The target is a Roadblock/LAMTOR2 domain-containing protein from Bacteria candidate phyla.

Target sequence: MIKEILEKIMEISGVKGVEAITKDGLVIEKLFYENETSDVLGAMVAKINREMEMSIGRSTDTLPIFSTIYTNKHEVLFISKEKFIIVVLAEKNVNIGALIIQIKSVASQIQSQI

Starting antibody Fv, numbered sequentially along each chain: VH: QVQLQESGPGLVKPSETLSLTCTVSGFSVSDVQWHWVRQAPGKGLEWLGVINAYGFEAYNTPFTSRLTISVDTSKNQFSLKLSSVTAADTAVYYCARLRSDFGLHWGQGTLVTVSS VL: EIVLTQSPDFQSVTPKEKVTITCRASQSITTFLHWYQQKPDQSPKLLIKHASELLSGIPSRFSGSGSGTDFTLTINSLEAEDAATYYCQQMGIRSVTFGQGTKLEIK

Folding the sequences together gives this model.
């Protein structure tokens, strides 16, 4: 179920992988072309997300937090929900607008099932 | 640096199972996706399927009933089995490694002839 | 499933001439298209990644262009060694797609 939902993100050309992780960085489900990077990526994103949440605080303005990290080789996108984070690794020339829309849609679908 | 060597019988009888192994050196079979592609004499490239070491696999639709791809991490190999072969399965068979740019890094290829 | 259609299927060309080969995708793949050269009895060799990026060691007479659905491989001054079959390729999560190939022969 969750794997099928994540596949929708992989249909966008340039996406290298997607995973759903717990807020502590444990992998719930993943789809990656190069699997060895997925565990490190999830742990890194969970740490970054925790620092962001601690710095921003828990405010009454709680909206889904969407973040993009631009590196010299890749783009890392993640959306944080109450119980999970969706993490996407993509090439720099991916259609970023289409990708963001799909990530938000996928995150909503997964949240409705858990 | 990365080398892929296809091995297996060059001749297979009709109705039997074609079995090939790709031996990987210079790279771990566990790290990326691995593909099989074939090319019938004088024809184009035909993708057969993909596997990784963590349970992901997919097959080209015409082959879903007769094709199995497997990985053996202890030998750093991945393999192809194609059952119920006919003369139409005569081809050069390539194993390939997925590149980080979504291209393929190809082995040398091995000709398999299906004939009585 | 994305279909890649190449044109032409075959072309006989004179050395030093400019050669253009096209590949059309059935839906947008942005720039994630690759070009291969295959000489007789050899495995395919990657020439161009991501529509336009030449691989190291590939002669500068080769170039690629395009985005979306329409892609072009150009050989600006054909050499005899360029006689080969050329394929475009794209990658999906559950399938890999090749064009049908374009065979170039030297007159």
């Amino acid at each position: 179920m969750i794997k099928e939902i994540l596949e929708k993100i992989m249909e966008i050309s340039g996406v290298k992988g997607v995973e759903a992780i717990t807020k502590d960085g444990l992998v719930i489900e993943k789809l990656f072309y190069e699997n060895e990077t997925s565990d490190v990526l999830g742990a890194m994103v969970a740490k970054i997300n925790r620092e962001m949440e601690m710095s921003i605080g828990r405010s009454t303005d709680t909206l889904p937090i969407f973040s993009t990290i631009y590196t010299n080789k890749h783009e890392v996108l993640f959306i944080s929900k109450e119980k999970f984070i969706i993490v996407v690794l993509a090439e720099k020339n991916v259609n970023i607008g289409a990708l963001i829309i799909q990530i938000k849609s996928v995150a909503s679908q997964i949240q409705s099932q858990i | 640096q990365v080398q892929l060597q296809e091995s297996g019988p060059g001749l297979v009888k009709p109705s039997e199972t074609l079995s090939l192994t790709c031996t990987v050196s210079g790279f771990s079979v566990s790290d990326v996706q691995w593909h099989w592609v074939r090319q019938a004499p004088g024809k184009g490239l035909e993708w057969l399927g993909v596997i990784n070491a963590y349970g992901f696999e997919a097959y080209n639709t015409p082959f879903t009933s007769r094709l199995t791809i497997s990985v053996d991490t202890s030998k750093n190999q991945f393999s192809l089995k194609l059952s119920s072969v006919t003369a139409a399965d005569t081809a050069v068979y390539y194993c390939a490694r997925l590149r980080s740019d979504f291209g393929l890094h190809w082995g040398q290829g091995t000709l398999v002839t299906v004939s009585s | 499933e994305i279909v890649l259609t190449q044109s032409p299927d075959f072309q006989s060309v004179t050395p030093k001439e400019k050669v253009t080969i096209t590949c059309r995708a059935s839906q947008s793949i942005t720039t994630f298209l690759h070009w291969y050269q295959q000489k007789p009895d050899q495995s395919p060799k990657l020439l161009i990644k991501h529509a336009s990026e030449l691989l190291s060691g590939i002669p500068s007479r080769f170039s690629g262009s395009g985005s979306g659905t329409d892609f072009t491989l150009t050989i600006n001054s054909l050499e005899a060694e360029d006689a080969a079959t050329y394929y475009c390729q794209q990658m999906g999560i559950r399938s890999v797609t090749f064009g049908q190939g374009t065979k170039l022969e030297i007159k």

All structures and binding outcomes described here are computed predictions, not assay measurements.

## Variant 1: light-chain 92

The change is light-chain Gly92→Asn, in CDR-L3, where glycine only grazes target Tyr33. Predicted affinity increases, and this variant becomes the baseline, the design on which further changes are made. Asparagine brushes target Met10 and Tyr33. Elsewhere, heavy-chain Phe56 meets target Leu31, and light-chain Thr31 loses a hydrogen bond to target Asn93. The benefit may reflect a small shift of the interface.

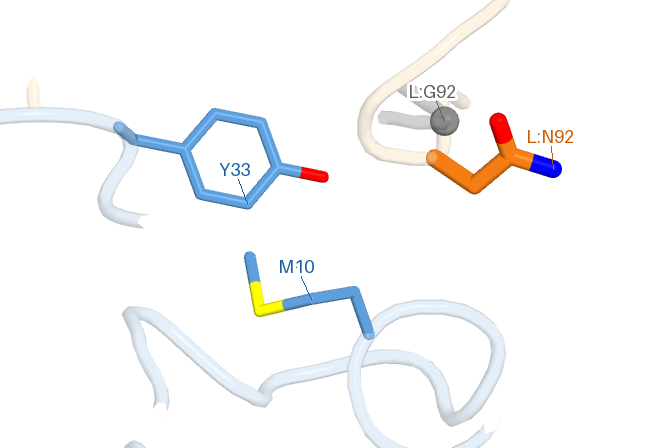
Light-chain Gly92→Asn near target Met10 and Tyr33, with the old side chain gray, the new one orange and target residues blue. Only one of the repeated predictions is pictured each time, with dashes for its possible hydrogen bonds; the text goes by what most predictions agree on, which may be fewer bonds.

## Variant 2: heavy-chain 54, light-chain 91 and 93

Heavy-chain Tyr54→Ser accompanies light-chain Met91→Trp/Ile93→Phe. Tyr54 rests on target Asn35, Met91 skims target Tyr33, and Ile93 lies against target Met10 and Tyr33, with a backbone hydrogen bond to the latter. The variant ranks far worse and yields no reliable bound structure. Two new rings may crowd CDR-L3, but no single change can be blamed.

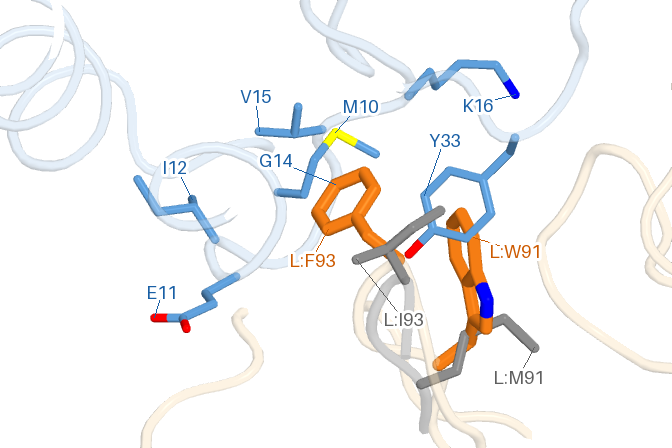
Light-chain Met91→Trp/Ile93→Phe laid onto the baseline pose, near target Met10, Lys16 and Tyr33.

## Variant 3: heavy-chain 31 and 32, light-chain 30

Heavy-chain Asp31→Leu/Val32→His joins light-chain Thr30→Asn. Asp31 sits near the like charge of target Glu36, Val32 grazes target Tyr33 and Glu34, and Thr30 contacts target Asn95. The combination is predicted to be deleterious. Leucine rests on Glu36, histidine makes only glancing contacts, and asparagine hydrogen-bonds to the target Asn93 backbone. Heavy-chain Phe56 leaves target Leu31. Removing the charge repulsion apparently does not suffice in this combination.

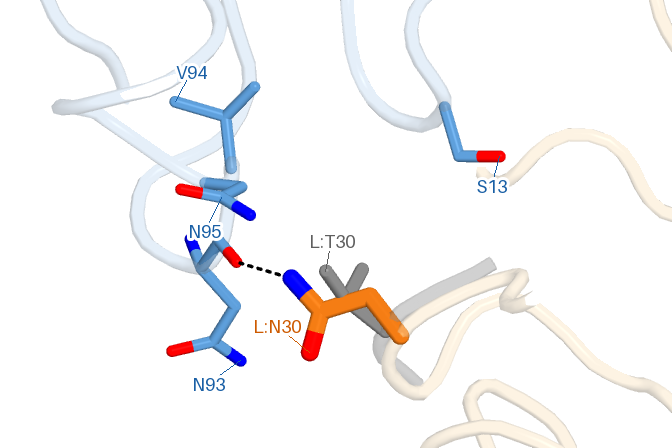
Light-chain Thr30→Asn near target Ser13, Asn93, Val94 and Asn95.

## Variant 4: heavy-chain 31 and 32, light-chain 31

Heavy-chain Asp31→Lys/Val32→Phe alters the same CDR-H1 pair beside target Glu36 and Glu34, while light-chain Thr31→Ile replaces a residue that scarcely reaches target Asn93. Predicted affinity increases greatly, and all three changes enter the baseline. Lysine lies against Glu36, phenylalanine against Glu34 and isoleucine against Asn93. Complementary charge and closer packing probably help, though their contributions cannot be separated.

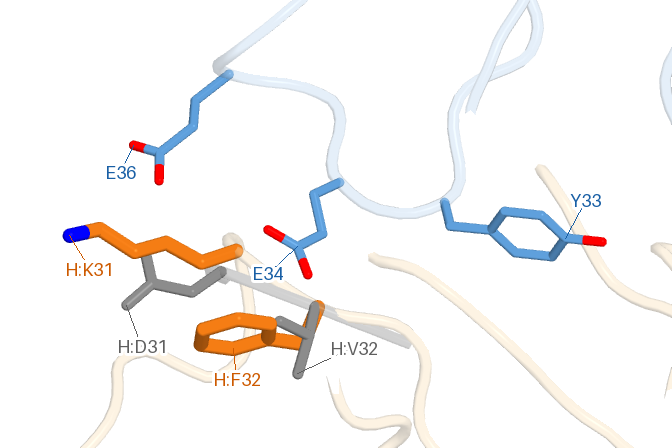
Heavy-chain Asp31→Lys/Val32→Phe beside target Tyr33, Glu34 and Glu36.

## Variant 5: heavy-chain 98, light-chain 93

Heavy-chain Leu98→Met and light-chain Ile93→Trp replace two neighbors of target Tyr33, the isoleucine also touching target Met10. The pair is computed to be strongly unfavorable. Methionine retains Tyr33, and tryptophan adds target Glu7 and Leu31 to the existing contacts, so the contacts do not explain the decline.

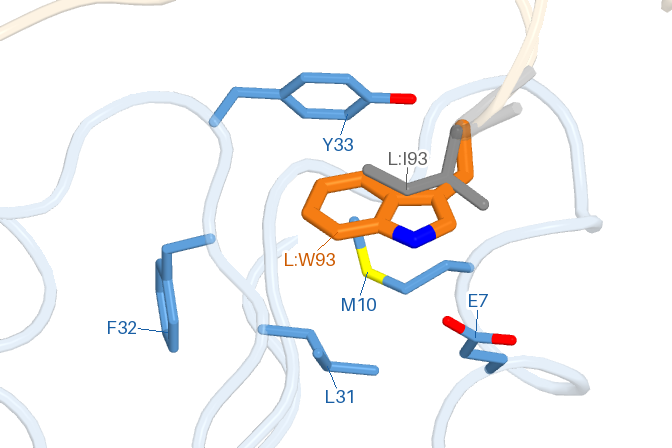
Light-chain Ile93→Trp among target Glu7, Met10, Leu31 and Tyr33.

## Variant 6: light-chain 30

Light-chain Thr30→Asn now appears alone, replacing the CDR-L1 threonine that rests on target Asn95. It is predicted to be neutral and is not kept. Asparagine again hydrogen-bonds to the target Asn93 backbone, apparently an even trade for the threonine's packing.

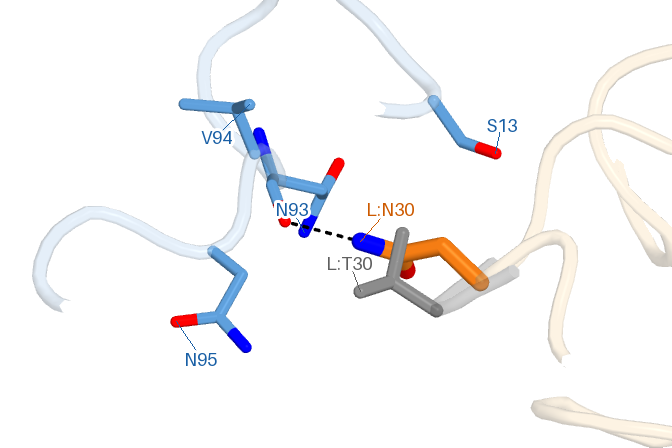
Light-chain Thr30→Asn beside target Asn93, Val94 and Asn95.

## Variant 7: light-chain 92

Light-chain Asn92→Asp puts a charge where the amide lightly touches target Met10, Glu11 and Tyr33. Predicted affinity decreases sharply, and the antibody cannot be placed with confidence. Since the two side chains have nearly the same shape, repulsion from Glu11 on the target helix is a plausible cause.

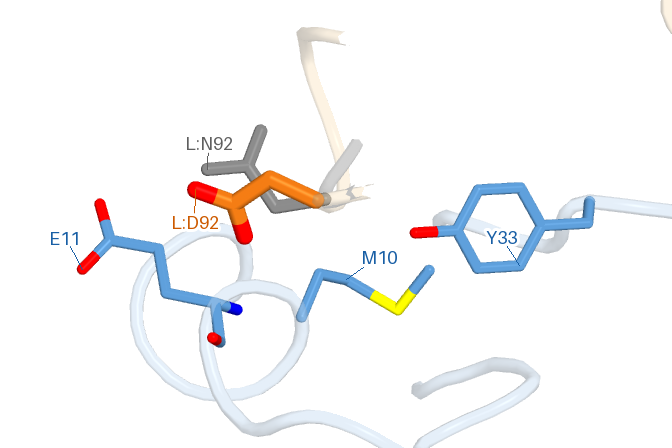
Light-chain Asn92→Asp laid onto the baseline pose, near target Met10, Glu11 and Tyr33.

## Variant 8: heavy-chain 32

Heavy-chain Phe32→Ala removes the ring lying against target Glu34. The variant ranks far worse. Alanine loses Glu34 and only brushes target Tyr33, suggesting that a methyl group is too small to fill this space or support the loop.

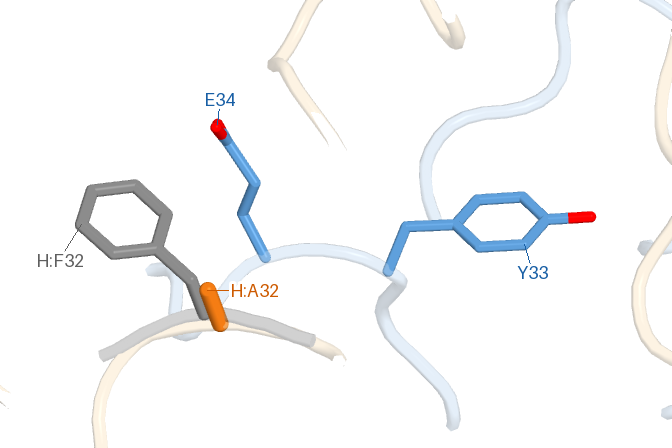
Heavy-chain Phe32→Ala beside target Tyr33 and Glu34.

## Variant 9: heavy-chain 33

Heavy-chain Gln33→Trp enlarges a CDR-H1 residue that contacts target Tyr33. The change is predicted to be beneficial and joins the baseline. Tryptophan spans target Leu31, Phe32 and Tyr33 and hydrogen-bonds to the backbone of that phenylalanine. The indole probably suits this strand because it combines a broad nonpolar face with a hydrogen-bond donor.

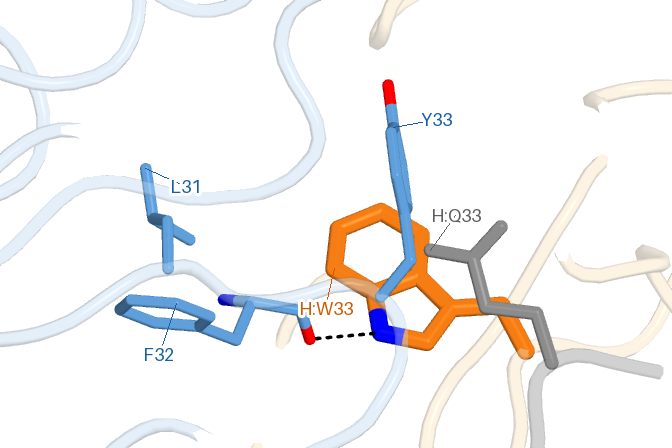
Heavy-chain Gln33→Trp against target Leu31, Phe32 and Tyr33.

## Variant 10: heavy-chain 31, light-chain 29

Heavy-chain Lys31→His is paired with light-chain Ile29→Leu. The lysine lies against target Glu36, and the isoleucine grazes target Ser13. Predicted affinity is essentially unchanged, so the baseline stands. Histidine hydrogen-bonds to Glu36 and, backbone to backbone, to target Asn35, while leucine remains peripheral. Losses elsewhere, including the backbone bond from light-chain Ile93 to target Tyr33, may offset these gains.

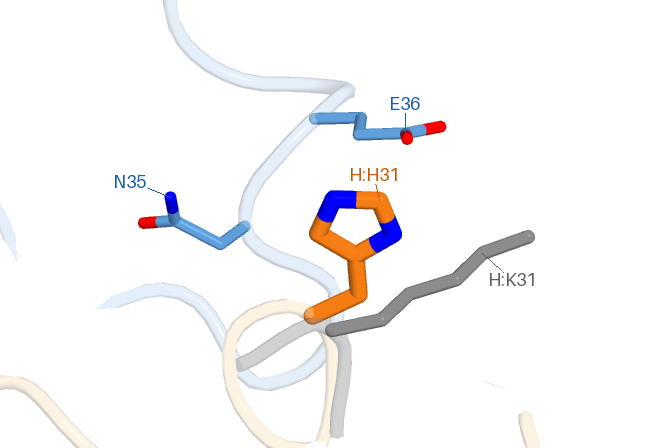
Heavy-chain Lys31→His near target Asn35 and Glu36.

## Variant 11: heavy-chain 33, light-chain 50 and 92

Heavy-chain Trp33→Ile comes with light-chain His50→Arg/Asn92→Tyr. Trp33 covers target Leu31 through Tyr33, His50 skims target Glu91, and Asn92 now rests on target Glu11. The set is predicted to be strongly deleterious, and no dependable model of the complex emerges. Losing the indole may contribute, as may crowding by the larger light-chain residues.

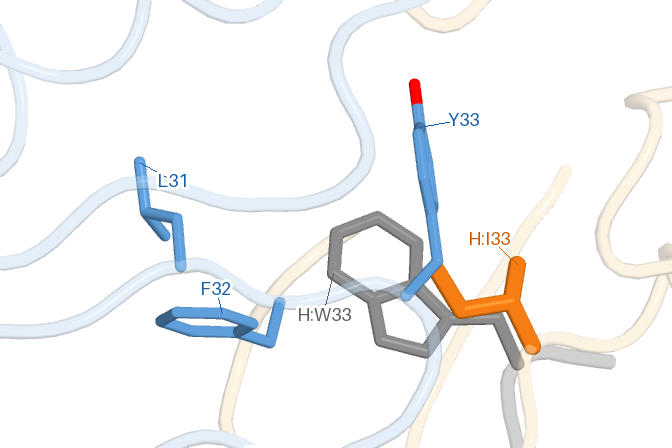
Heavy-chain Trp33→Ile with target Leu31, Phe32 and Tyr33.

## Variant 12: heavy-chain 32, 98 and 102

The changes are heavy-chain Phe32→Ala/Leu98→Pro/Phe102→Asn. Phe32 contacts target Glu34; in CDR-H3, Leu98 meets target Tyr33, and Phe102 covers target Gly14, Val15, Lys16, Tyr33 and Glu91. Predicted affinity decreases greatly. Alanine hardly reaches the target, proline makes no lasting contact, and asparagine offers only a hydrogen bond to Lys16. Lost packing is the likely cause, but the alanine is already costly alone, so the share due to CDR-H3 is unknown.

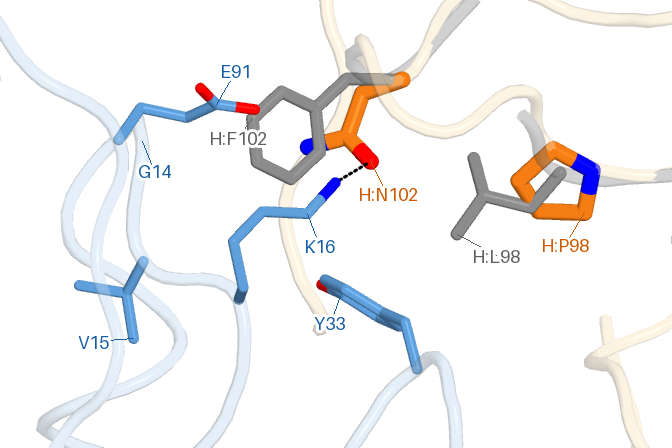
Heavy-chain Leu98→Pro/Phe102→Asn among target Gly14, Val15, Lys16, Tyr33 and Glu91.

## Variant 13: heavy-chain 33

Heavy-chain Trp33→Tyr exchanges the ring covering target Leu31, Phe32 and Tyr33 for another aromatic. The change is computed to be unfavorable. Tyrosine preserves the hydrogen bond to the target backbone but misses Leu31, suggesting that the breadth of the indole matters beyond that bond.

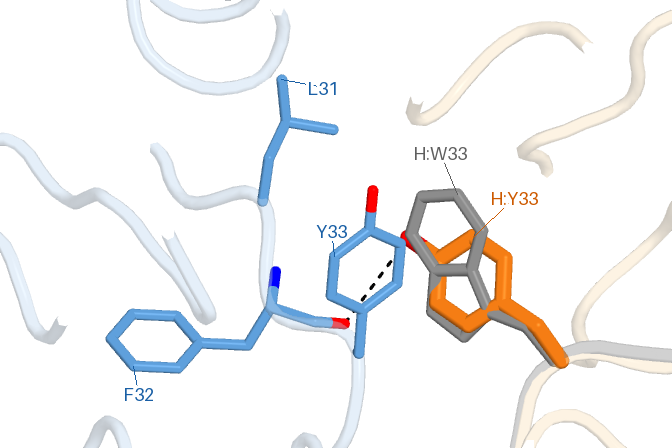
Heavy-chain Trp33→Tyr against target Leu31, Phe32 and Tyr33.

## Variant 14: heavy-chain 32, light-chain 29 and 32

Heavy-chain Phe32→Asn, beside target Glu34, is combined with light-chain Ile29→Tyr/Phe32→Ser. Ile29 brushes target Ser13, while light-chain Phe32 covers target Ser13, Gly14, Glu91, Asn93 and Val94. This variant ranks far worse. Asparagine and tyrosine make only marginal contacts, and serine hydrogen-bonds to Ser13. Small polar groups probably cannot replace the packing of the two rings.

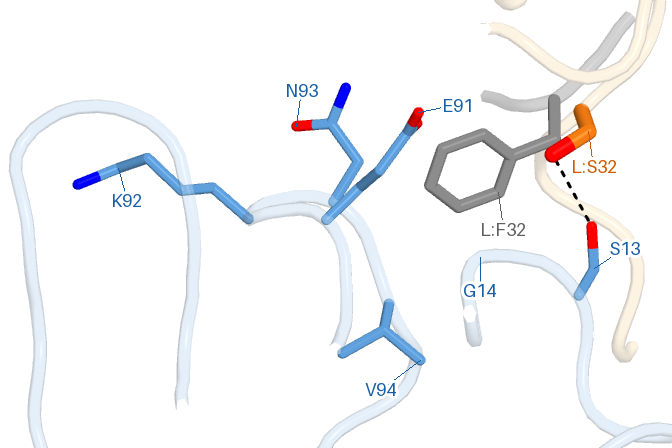
Light-chain Phe32→Ser among target Ser13, Gly14, Glu91, Asn93 and Val94.

## Variant 15: heavy-chain 33

Heavy-chain Trp33→Ser puts a small hydroxyl side chain where the indole spans target Leu31 through Tyr33. Predicted affinity decreases. Serine hydrogen-bonds to the target Tyr33 backbone, and further backbone bonds form nearby, but these apparently do not repay the lost nonpolar surface.

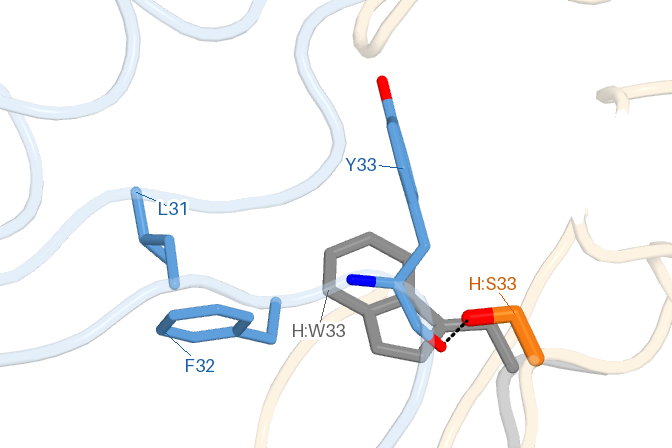
Heavy-chain Trp33→Ser beside target Leu31, Phe32 and Tyr33.

## Variant 16: heavy-chain 32 and 54

Heavy-chain Phe32→Val/Tyr54→Asp replaces rings that rest on target Glu34 and Asn35, respectively. The pair is computed to be favorable and is kept. Valine, the starting residue, now holds the Glu34 contact that alanine and asparagine lose. In CDR-H2, aspartate lightly touches target Lys3, Lys30 and Asn35, and heavy-chain Ser30 and Lys31 gain backbone hydrogen bonds to Asn35. Attraction to the target lysines may help, although neither change is tested alone.

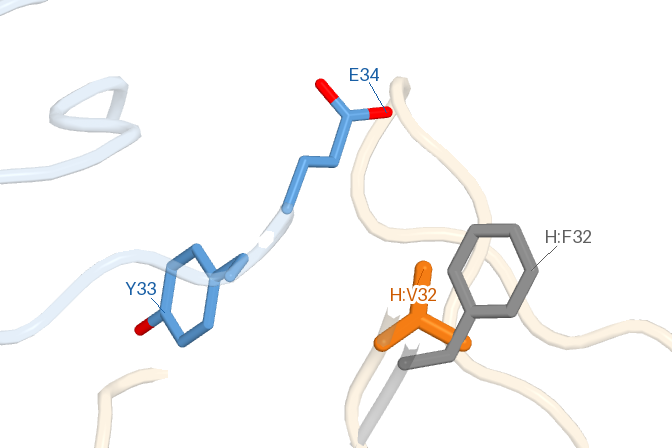
Heavy-chain Phe32→Val beside target Tyr33 and Glu34.

## The resulting design

Variant 16 is the best overall, ranking far better than the start, with a confidently predicted interface. It carries heavy-chain Asp31→Lys/Gln33→Trp/Tyr54→Asp and light-chain Thr31→Ile/Gly92→Asn.

Final sequence: VH: QVQLQESGPGLVKPSETLSLTCTVSGFSVSKVWWHWVRQAPGKGLEWLGVINADGFEAYNTPFTSRLTISVDTSKNQFSLKLSSVTAADTAVYYCARLRSDFGLHWGQGTLVTVSS VL: EIVLTQSPDFQSVTPKEKVTITCRASQSITIFLHWYQQKPDQSPKLLIKHASELLSGIPSRFSGSGSGTDFTLTINSLEAEDAATYYCQQMNIRSVTFGQGTKLEIK

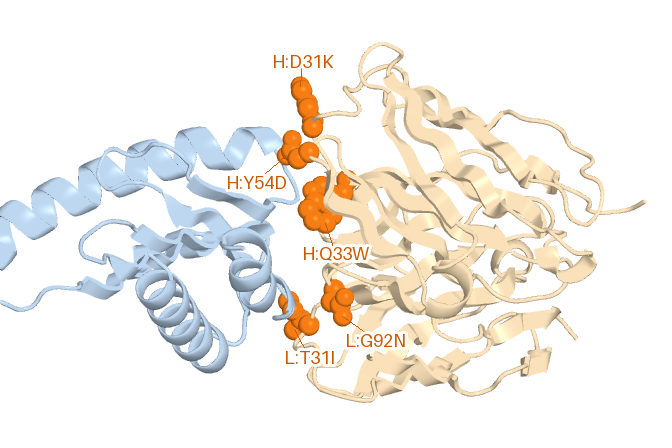
The final complex, with the target pale blue, the antibody pale orange and side chains that differ from the start as orange spheres.

## What the target asks of a binder

The predictions favor nonpolar packing around target Tyr33, supplied by heavy-chain Trp33, Leu98 and Phe102 and light-chain Met91. At heavy-chain 33, tryptophan outranks glutamine, tyrosine and serine. Heavy-chain Phe102 and light-chain Phe32 cover the surface around target Gly14 and Glu91, and light-chain Ile93 meets target Met10 and Leu31, although these three are varied only in combinations. Heavy-chain 32 appears to need a nonpolar side chain that reaches target Glu34, as valine or phenylalanine can.

Around this core, the favored design matches charges: heavy-chain Lys31 forms a salt bridge with target Glu36, light-chain Arg94 forms one with target Glu7, and heavy-chain Asp54 lies near target lysines. Light-chain 92, beside target Glu11, does best with neutral asparagine.

The predictions disfavor aspartate at that position, alanine at heavy-chain 32, combinations that put large aromatics into CDR-L3, and trading the core rings for small polar residues, even when new hydrogen bonds result.